User: My target is a GntR family transcriptional regulator from Alphaproteobacteria, possibly just one domain of it.

Target sequence: MEDEQIDRATDTSPRFALDASARMSLRDHVRNQLRMAIISGRFAPEEKLNERAIAEEFGVSTTPLKEAVRQLEVEGLIEILPRRGMVVRFDADYAEEMILARAALESPLAALAAQRADEASRGRMQDIVNRMRDATDRTDIAALIGLNETFHGEIHAAARSRHLARLAAMQQFYDDSARRVIHRNLEESRRAFEEHSGICGAIAAGDADRAAELMGRHVTRSGRLYLAAVFSSKQE

Starting minibinder: NVRKEFRQRFYKLVEEFDEVLDDDDSEDAKEKLKELLDDNKDLIEDLKDYVKENPEDDELYFMLSQFIRQEQYTARYYIYN

Predicted structure:
Amino acid sequence: MEDEQIDRATDTSPRFALDASARMSLRDHVRNQLRMAIISGRFAPEEKLNERAIAEEFGVSTTPLKEAVRQLEVEGLIEILPRRGMVVRFDADYAEEMILARAALESPLAALAAQRADEASRGRMQDIVNRMRDATDRTDIAALIGLNETFHGEIHAAARSRHLARLAAMQQFYDDSARRVIHRNLEESRRAFEEHSGICGAIAAGDADRAAELMGRHVTRSGRLYLAAVFSSKQE
Amino acid sequence: NVRKEFRQRFYKLVEEFDEVLDDDDSEDAKEKLKELLDDNKDLIEDLKDYVKENPEDDELYFMLSQFIRQEQYTARYYIYN
């Protein structure tokens, strides 16, 4: 531990911060992949899952899969029943609640970013938005996926919130899902860019109320597109 | 199937990255990180083509997001260590 203690004592270096906060294990990746399969609508509500088939498909042994399943059960997406096995508990009503919860977190994070972002952070946000414009014009889906994650991450960092940012990080998965549905076609990608640009502008102006409002609308719109794509919801 | 192949390549990268971090300060650790970074970038490029061919497949988009996140983490670790 001497070396590790020395590293901590020397500062909050990116190495130390990355090791402590950003690292994901194989179990975490398997959990995230299985969660995505569930929320993408691949499994019907109440469908029995075949553990062996999923492990085969994912190319993993059953050990990391069992750990992933137990965590998804805590999240309410799966229930493990005696004799009946793993059952999907994800449906449209639960998904709508997840979207509402996400909007409730992202709105105040954007407001805090508007209040707390320094000039360097505002500059980075603007650079990301400029890159989003270019990627949207090129229909570069892979670039848009990365830029979306980077943009929201910058907002969360600029908010300087321990509690809200931690809660949002636990739900980051839902943002990625909704944003990817948006980038399936050019019209939706263009609208997403306009929304990101508006949020960036509100944060740069220090307008906390507007930043929160625009972010809440953005998350809600993204969520409605996701619900329609997965559940054919009634657009309510 | 193709998703399985991409997942297996990715999970191998993750496990090897974890081994580098757990072994701490091997003299060849930085060279191994460079290999992992290059392999992750190749994985991303291969998947991009598949995503374009399957625009309705949300799981492929999610896989791409996860691969990019790992690549970014590995790159930062390589640069600062």

How does the binder sit?

Reply: Every structure and binding effect described here is computed, not measured. The binder mainly uses its first and third helices. In helix 1, Tyr11 lies against the target's Leu26, Val30 and Val60, while Asp18 and Asp22 pair with target Arg23. In helix 3, Phe62 rests on the target's Asn32, Gln33, Met36 and Arg180, and Asp58 and Glu59 form salt bridges with target Arg184 and Arg42, respectively.

User: Would mutating the binder's Arg7 to Met hurt how it sticks?

Reply: No, it should help, actually. Arg7, in helix 1, hydrogen-bonds to target Gln33 and touches Phe58, but lies near the target's positive Arg42. Met7 nestles against target Gln33, Glu57 and Phe58 as the binder resettles. A neutral, flexible side chain probably fills this spot without the repulsion. This mutant becomes the parent sequence.

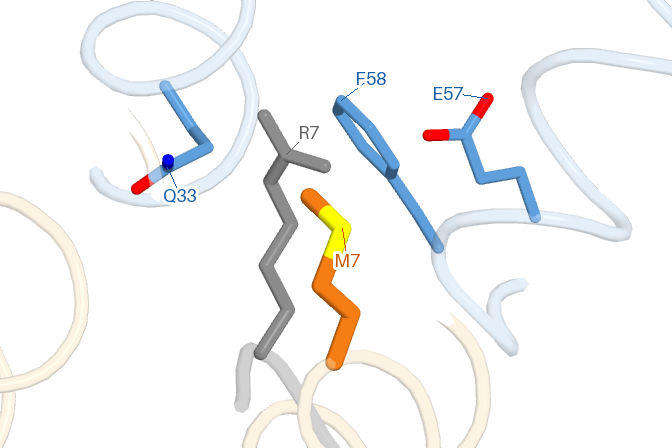
Arg7 to Met beside target Gln33, Glu57 and Phe58, with the old side chain gray, the new one orange and target residues blue. Each close-up shows one of several predicted models, with close polar atoms joined by dashes; the text counts only contacts that most of the models share.

User: Is the mutant with Tyr11 to Phe and Tyr61 to Asp predicted to be the better binder?

Reply: No, predicted far worse. In the parent, Tyr11 contacts the target's Leu26, His29, Phe58 and Val60, and Tyr61, in helix 3, touches target His183. The mutant cannot be placed reliably, so its contacts offer no explanation. The parent stays.

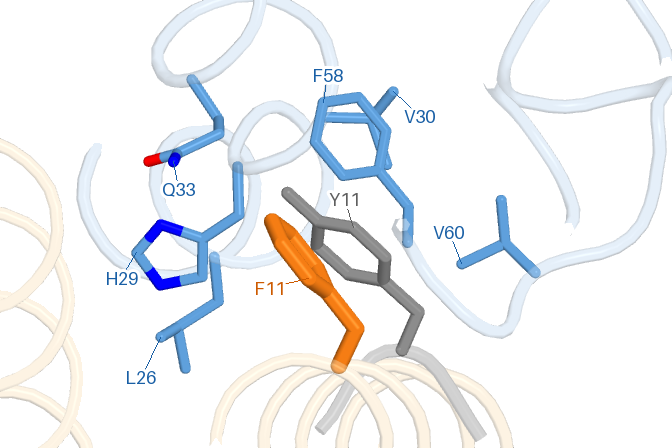
Tyr11 to Phe, with target Leu26, His29, Val30, Phe58 and Val60.

User: After Tyr11 to Phe and Arg76 to Lys, how well does it bind?

Reply: Probably far better than before. The binder shifts, and Phe11 sits among the target's His29, Val30, Gln33, Phe58 and Val60. That largely greasy pocket plausibly prefers a ring without a hydroxyl. In helix 3, Lys76 gives up Arg76's contact with target Pro14. The credit can't be divided, and both mutations carry forward.

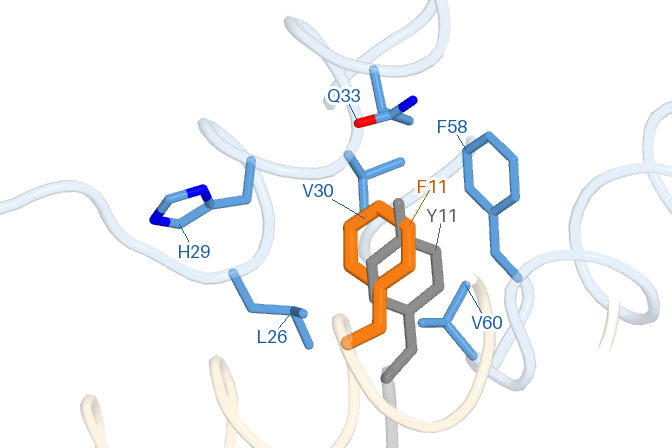
Tyr11 to Phe among target His29, Val30, Gln33, Phe58 and Val60.

User: Would Phe11 to Tyr, Leu21 to Ile and Tyr77 to Gln hurt?

Reply: Yes, they're predicted to hurt badly. Tyr11 touches target Leu26, Val30 and Val60 but loses the hold Phe11 has on His29, Gln33 and Phe58. Residue 21, in helix 1, meets target Arg23 either way, and residue 77, in helix 3, has no lasting contact. The restored hydroxyl is a plausible cause, though it isn't tested alone. The parent is unchanged.

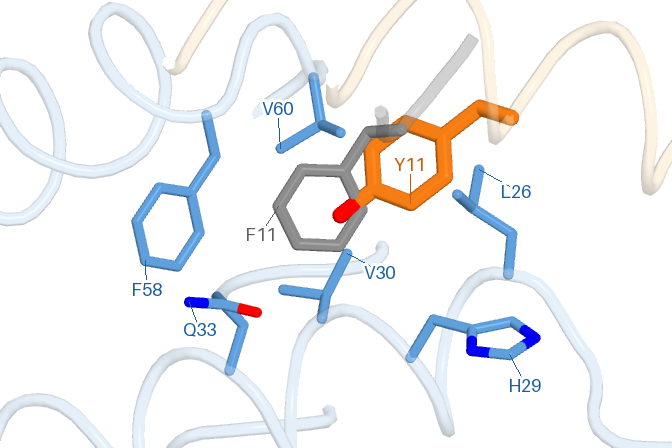
Phe11 to Tyr, with target Leu26, His29, Val30, Phe58 and Val60.

User: Is the Glu15 to Gln, Met63 to Leu mutant predicted to bind better?

Reply: Yes, predicted better. Residue 15, in helix 1, keeps touching target Leu26 but sheds its charge. In helix 3, Leu63 sits against target Gln33, which Met63 only grazes. The binder also moves, and its Gln66 gains a hydrogen bond to target His29. Less charge beside a leucine or a snugger fit could be responsible. This is the new parent.

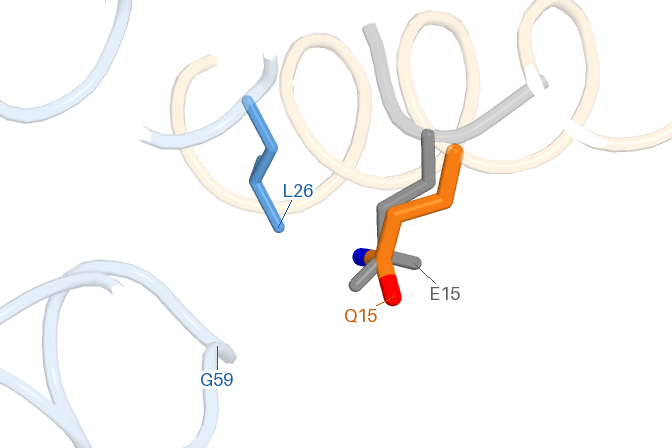
Glu15 to Gln near target Leu26 and Gly59.

User: How well does it bind after Asp58 to Val and Tyr73 to Asp?

Reply: Probably much less well. Both sit in helix 3. Asp58 forms salt bridges with target Arg180 and Arg184, whereas Val58 just touches Ser40 and Ala229 in a shifted arrangement. Tyr73 lies against target Leu18 and Arg23, while Asp73 only brushes Leu18. Losing the charge pairing, the ring or both may explain it. Neither mutation is kept.

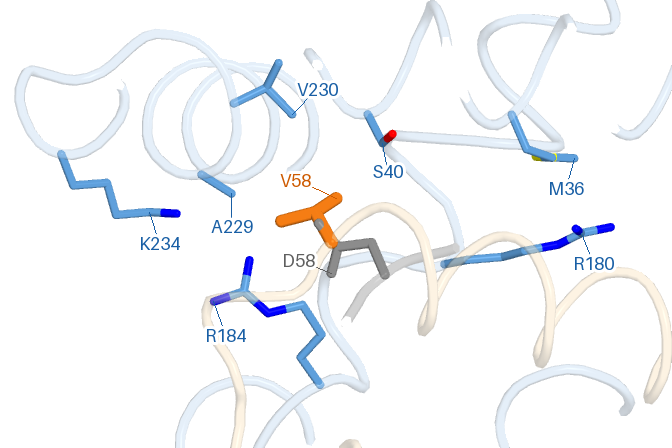
Asp58 to Val, with target Ser40, Arg180, Arg184 and Ala229.

User: Would Val14 to Ala with Gln66 to Lys weaken its grip?

Reply: Yes, a large loss is predicted. Val14, in helix 1, touches target Leu26 and His29, but Ala14 reaches only His29. Lys66 loses Gln66's hydrogen bond to His29 and merely skims target Asn32 and Gln33. Either change could matter, and the parent stands.

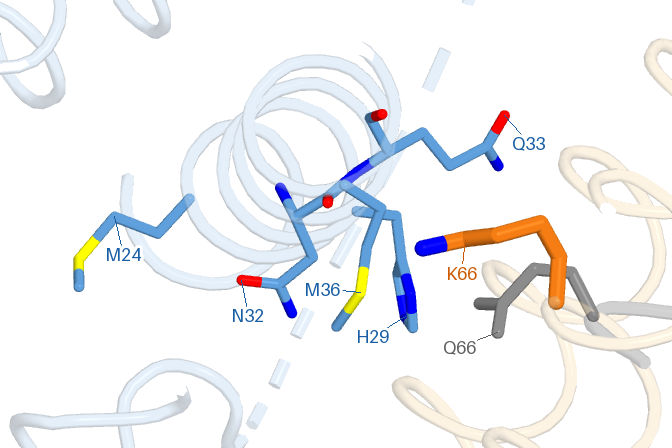
Gln66 to Lys near target His29, Asn32 and Gln33.

User: Is the mutant with Tyr61 to Asp, Gln66 to Lys and Tyr73 to Asp predicted to do better?

Reply: No, predicted far worse, with no dependable placement. In the parent, Tyr61 touches target Ile145 and His183, Gln66 bonds to His29, and Tyr73 covers Leu18 and Arg23. Putting charges at all these spots may strip too much from helix 3. The parent remains.

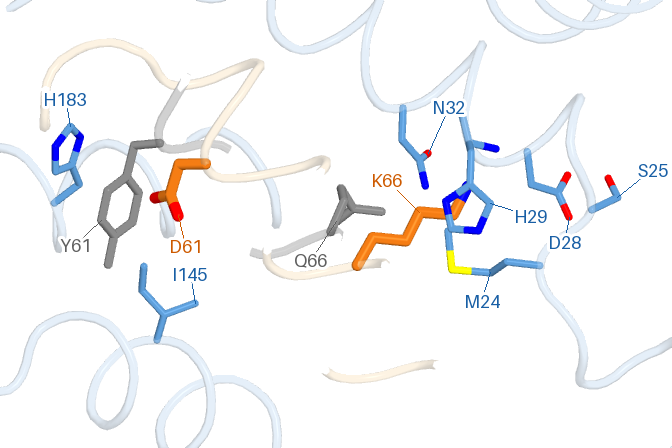
Gln66 to Lys and Tyr61 to Asp, laid onto the parent's pose, with target His29, Ile145 and His183.

User: After Asp58 to Val and Gln66 to Lys, how does it bind?

Reply: Probably far less well, and its position is again uncertain. The mutations remove an acid that pairs with target Arg180 and Arg184 and add a positive charge, which may suit this arginine-rich surface poorly. Both are dropped.

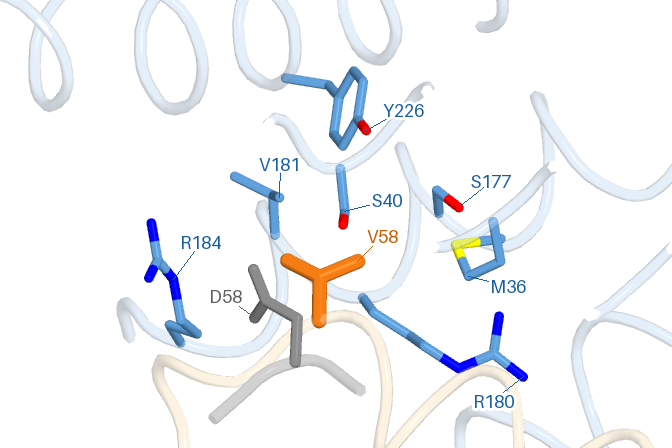
Asp58 to Val, with target Met36, Ser40, Arg180 and Arg184.

User: Would Tyr61 to Asp plus Gln66 to Lys hurt?

Reply: Yes, they're predicted to hurt greatly. The old contacts with target Ile145, His183 and His29 go, and neither new residue finds a stable partner. The binder moves, and its Glu59 lets go of target Gln33 and Ala37. Lys66 recurs in these losses, making it a suspect, but never appears alone. The parent holds.

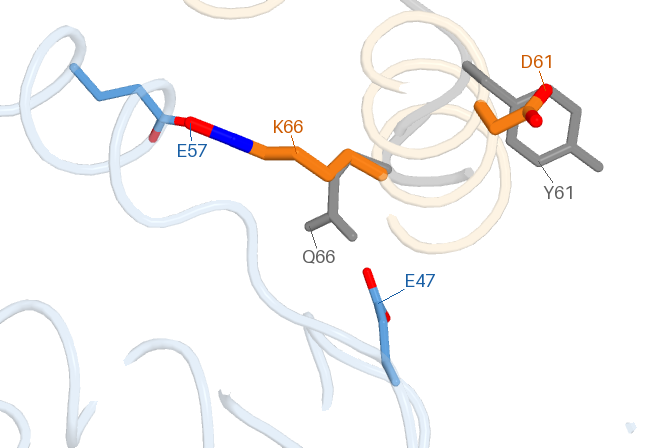
Gln66 to Lys and Tyr61 to Asp, with the old binder laid onto the new pose and target Glu47 and Glu57 drawn.

User: Is the Phe11 to Trp, Pro55 to Met, Glu59 to Thr mutant predicted to be better?

Reply: No, predicted far worse, and it has no trustworthy docked position. Trp may be too bulky for the pocket Phe11 fills. Pro55, in the loop before helix 3, makes a backbone hydrogen bond to target His183, and Met could loosen that loop. Thr cannot reproduce Glu59's salt bridge with target Arg42. These causes can't be separated, and the parent is retained.

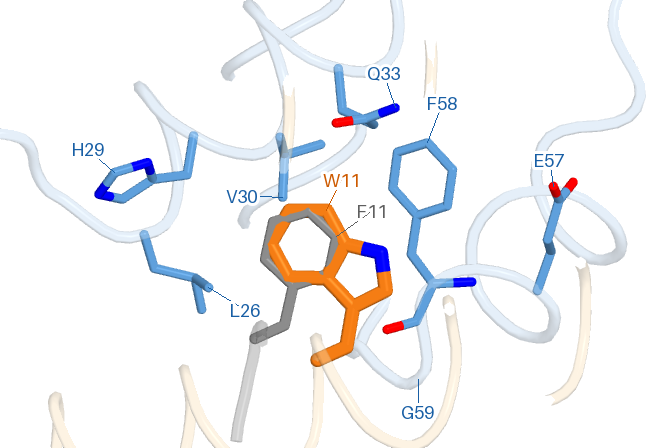
Phe11 to Trp, laid onto the parent's pose, among target Leu26, His29, Val30 and Phe58.

User: After Glu59 to Phe and Leu63 to Met, how well does it bind?

Reply: Probably much less well. In the parent, Glu59 pairs with target Arg42 and touches Met36 and Ala37, while Leu63 meets Gln33. The mutant's placement is unreliable. Losing the acid is a likely factor, since earlier parents tolerate Met63. Nothing carries forward.

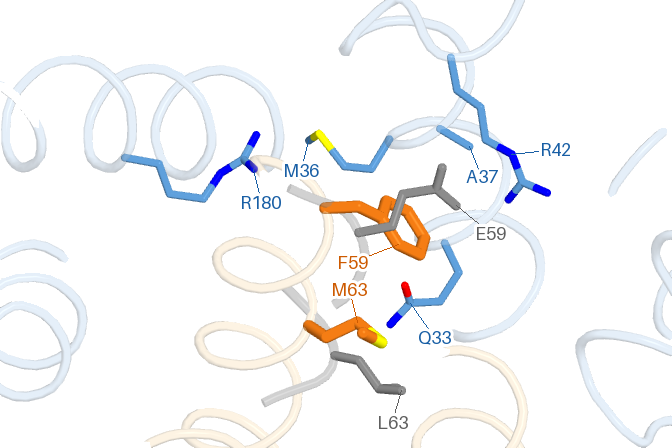
Glu59 to Phe and Leu63 to Met, with target Gln33, Met36, Ala37 and Arg42.

User: Would Ala29 to Met hurt?

Reply: No, likely no real effect. The binder's residue 29 is in helix 2 and has no consistent target contact as either amino acid. Gln66's bond to target His29 disappears here, so that bond seems dispensable. The parent keeps Ala29.

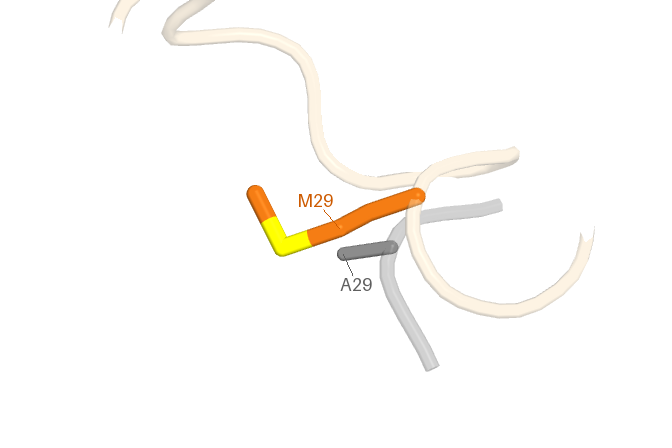
Ala29 to Met, with no target residue near enough to draw.

User: Is the mutant with Leu21 to Val, Asp58 to Val and Tyr61 to Asp predicted to be the better binder?

Reply: Yes, predicted better. Val21 still touches target Arg23. Val58 trades Asp58's salt bridges for contact with target Met36 and Arg184, while Asp61 leaves Tyr61's partners, Ile145 and His183, and pairs with Arg180. The binder's Phe62 and Ser65 also engage Arg180.

Val58 and Asp61 each appear in much poorer mutants, but never together until here. They may complement each other, with Asp61 supplying the acid that position 58 loses, though Val21 could contribute too. All three enter the parent.

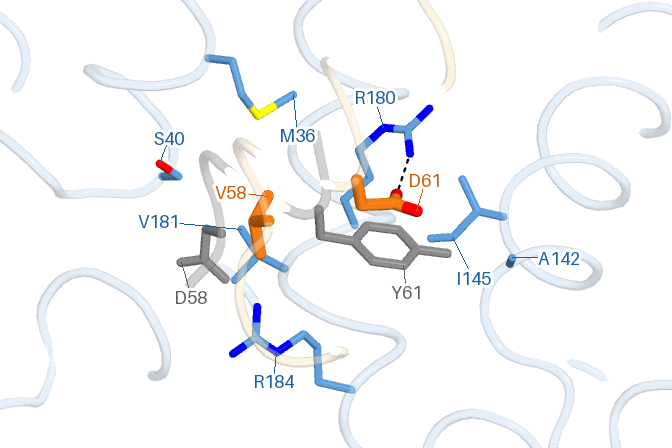
Asp58 to Val and Tyr61 to Asp, with target Met36, Ile145, Arg180 and Arg184.

User: After Val14 to Ala, Asp23 to Asn and Leu36 to Ile, how does it bind?

Reply: Probably about as well as before. Ala14 here keeps Val14's contacts with target Leu26 and His29. The binder's residue 23, in a loop, and residue 36, in helix 2, stay clear of the interface. Ala14 thus looks tolerable, which adds suspicion to its earlier companion, Lys66. The parent is unchanged.

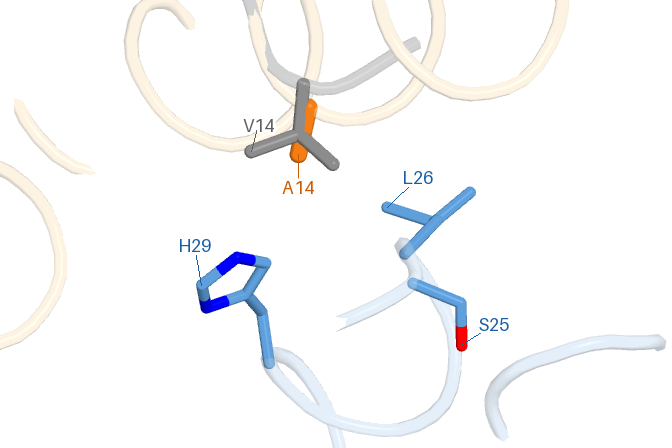
Val14 to Ala beside target Ser25, Leu26 and His29.

User: Would Ala29 to Gln hurt how it sticks?

Reply: No, the predicted binding is comparable. Like Ala and Met, Gln at this helix 2 position doesn't engage the target, which probably explains the indifference. The parent stays.

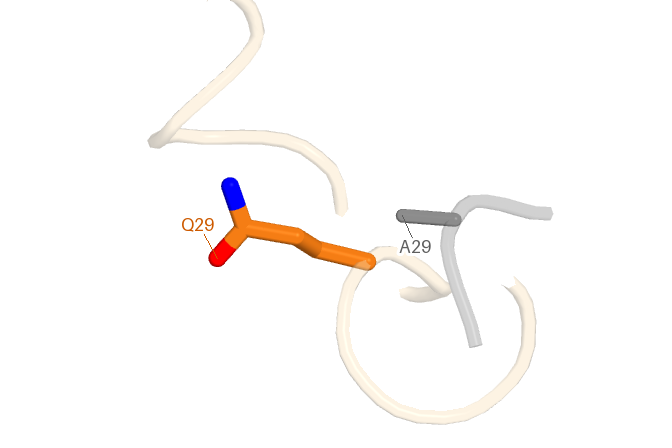
Ala29 to Gln, too far from the target for any of its residues to be drawn.

User: Which design comes out best, and what does this target want?

Reply: The best is the parent carrying Met7, Phe11, Gln15, Val21, Val58, Asp61, Leu63 and Lys76. It is predicted to bind far better than the start, with a confidently modelled interface.

Its sequence: NVRKEFMQRFFKLVQEFDEVVDDDDSEDAKEKLKELLDDNKDLIEDLKDYVKENPEDVELDFLLSQFIRQEQYTAKYYIYN

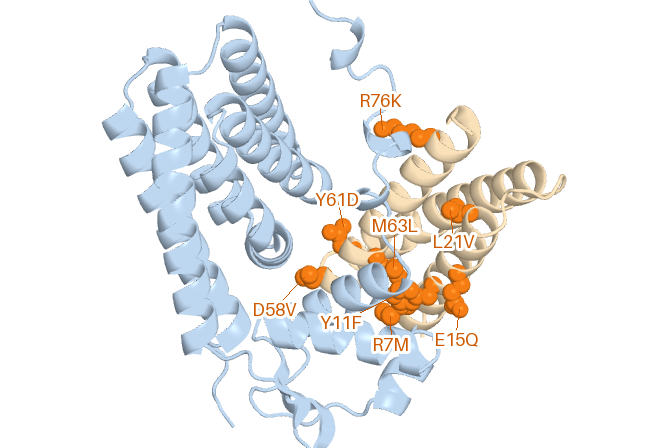
The final complex, with the target pale blue, the binder pale orange and side chains that differ from the start as orange spheres.

On helix 1, the predictions favor nonpolar side chains: Met7 against target Gln33 and Phe58, and Phe11 in the pocket of target Leu26, His29, Val30, Phe58 and Val60. A small residue suffices at 14, and the binder's Asp18 and Asp22 pair with target Arg23.

On helix 3, they favor Glu59 facing target Arg42, and an acid near target Arg180, best seen as Asp61 alongside Val58. The binder's Phe62 and Leu63 cover target Gln33, and Tyr73 rests on target Arg23. Binder position 29 seems to matter little.

The predictions argue against Arg at binder position 7. Less certainly, since these mutations come in groups, they disfavor Tyr or Trp at 11, Lys at 66, Asp at 73, replacing Glu59, and having acids at both or neither of 58 and 61 once Tyr61 or Asp58 is changed.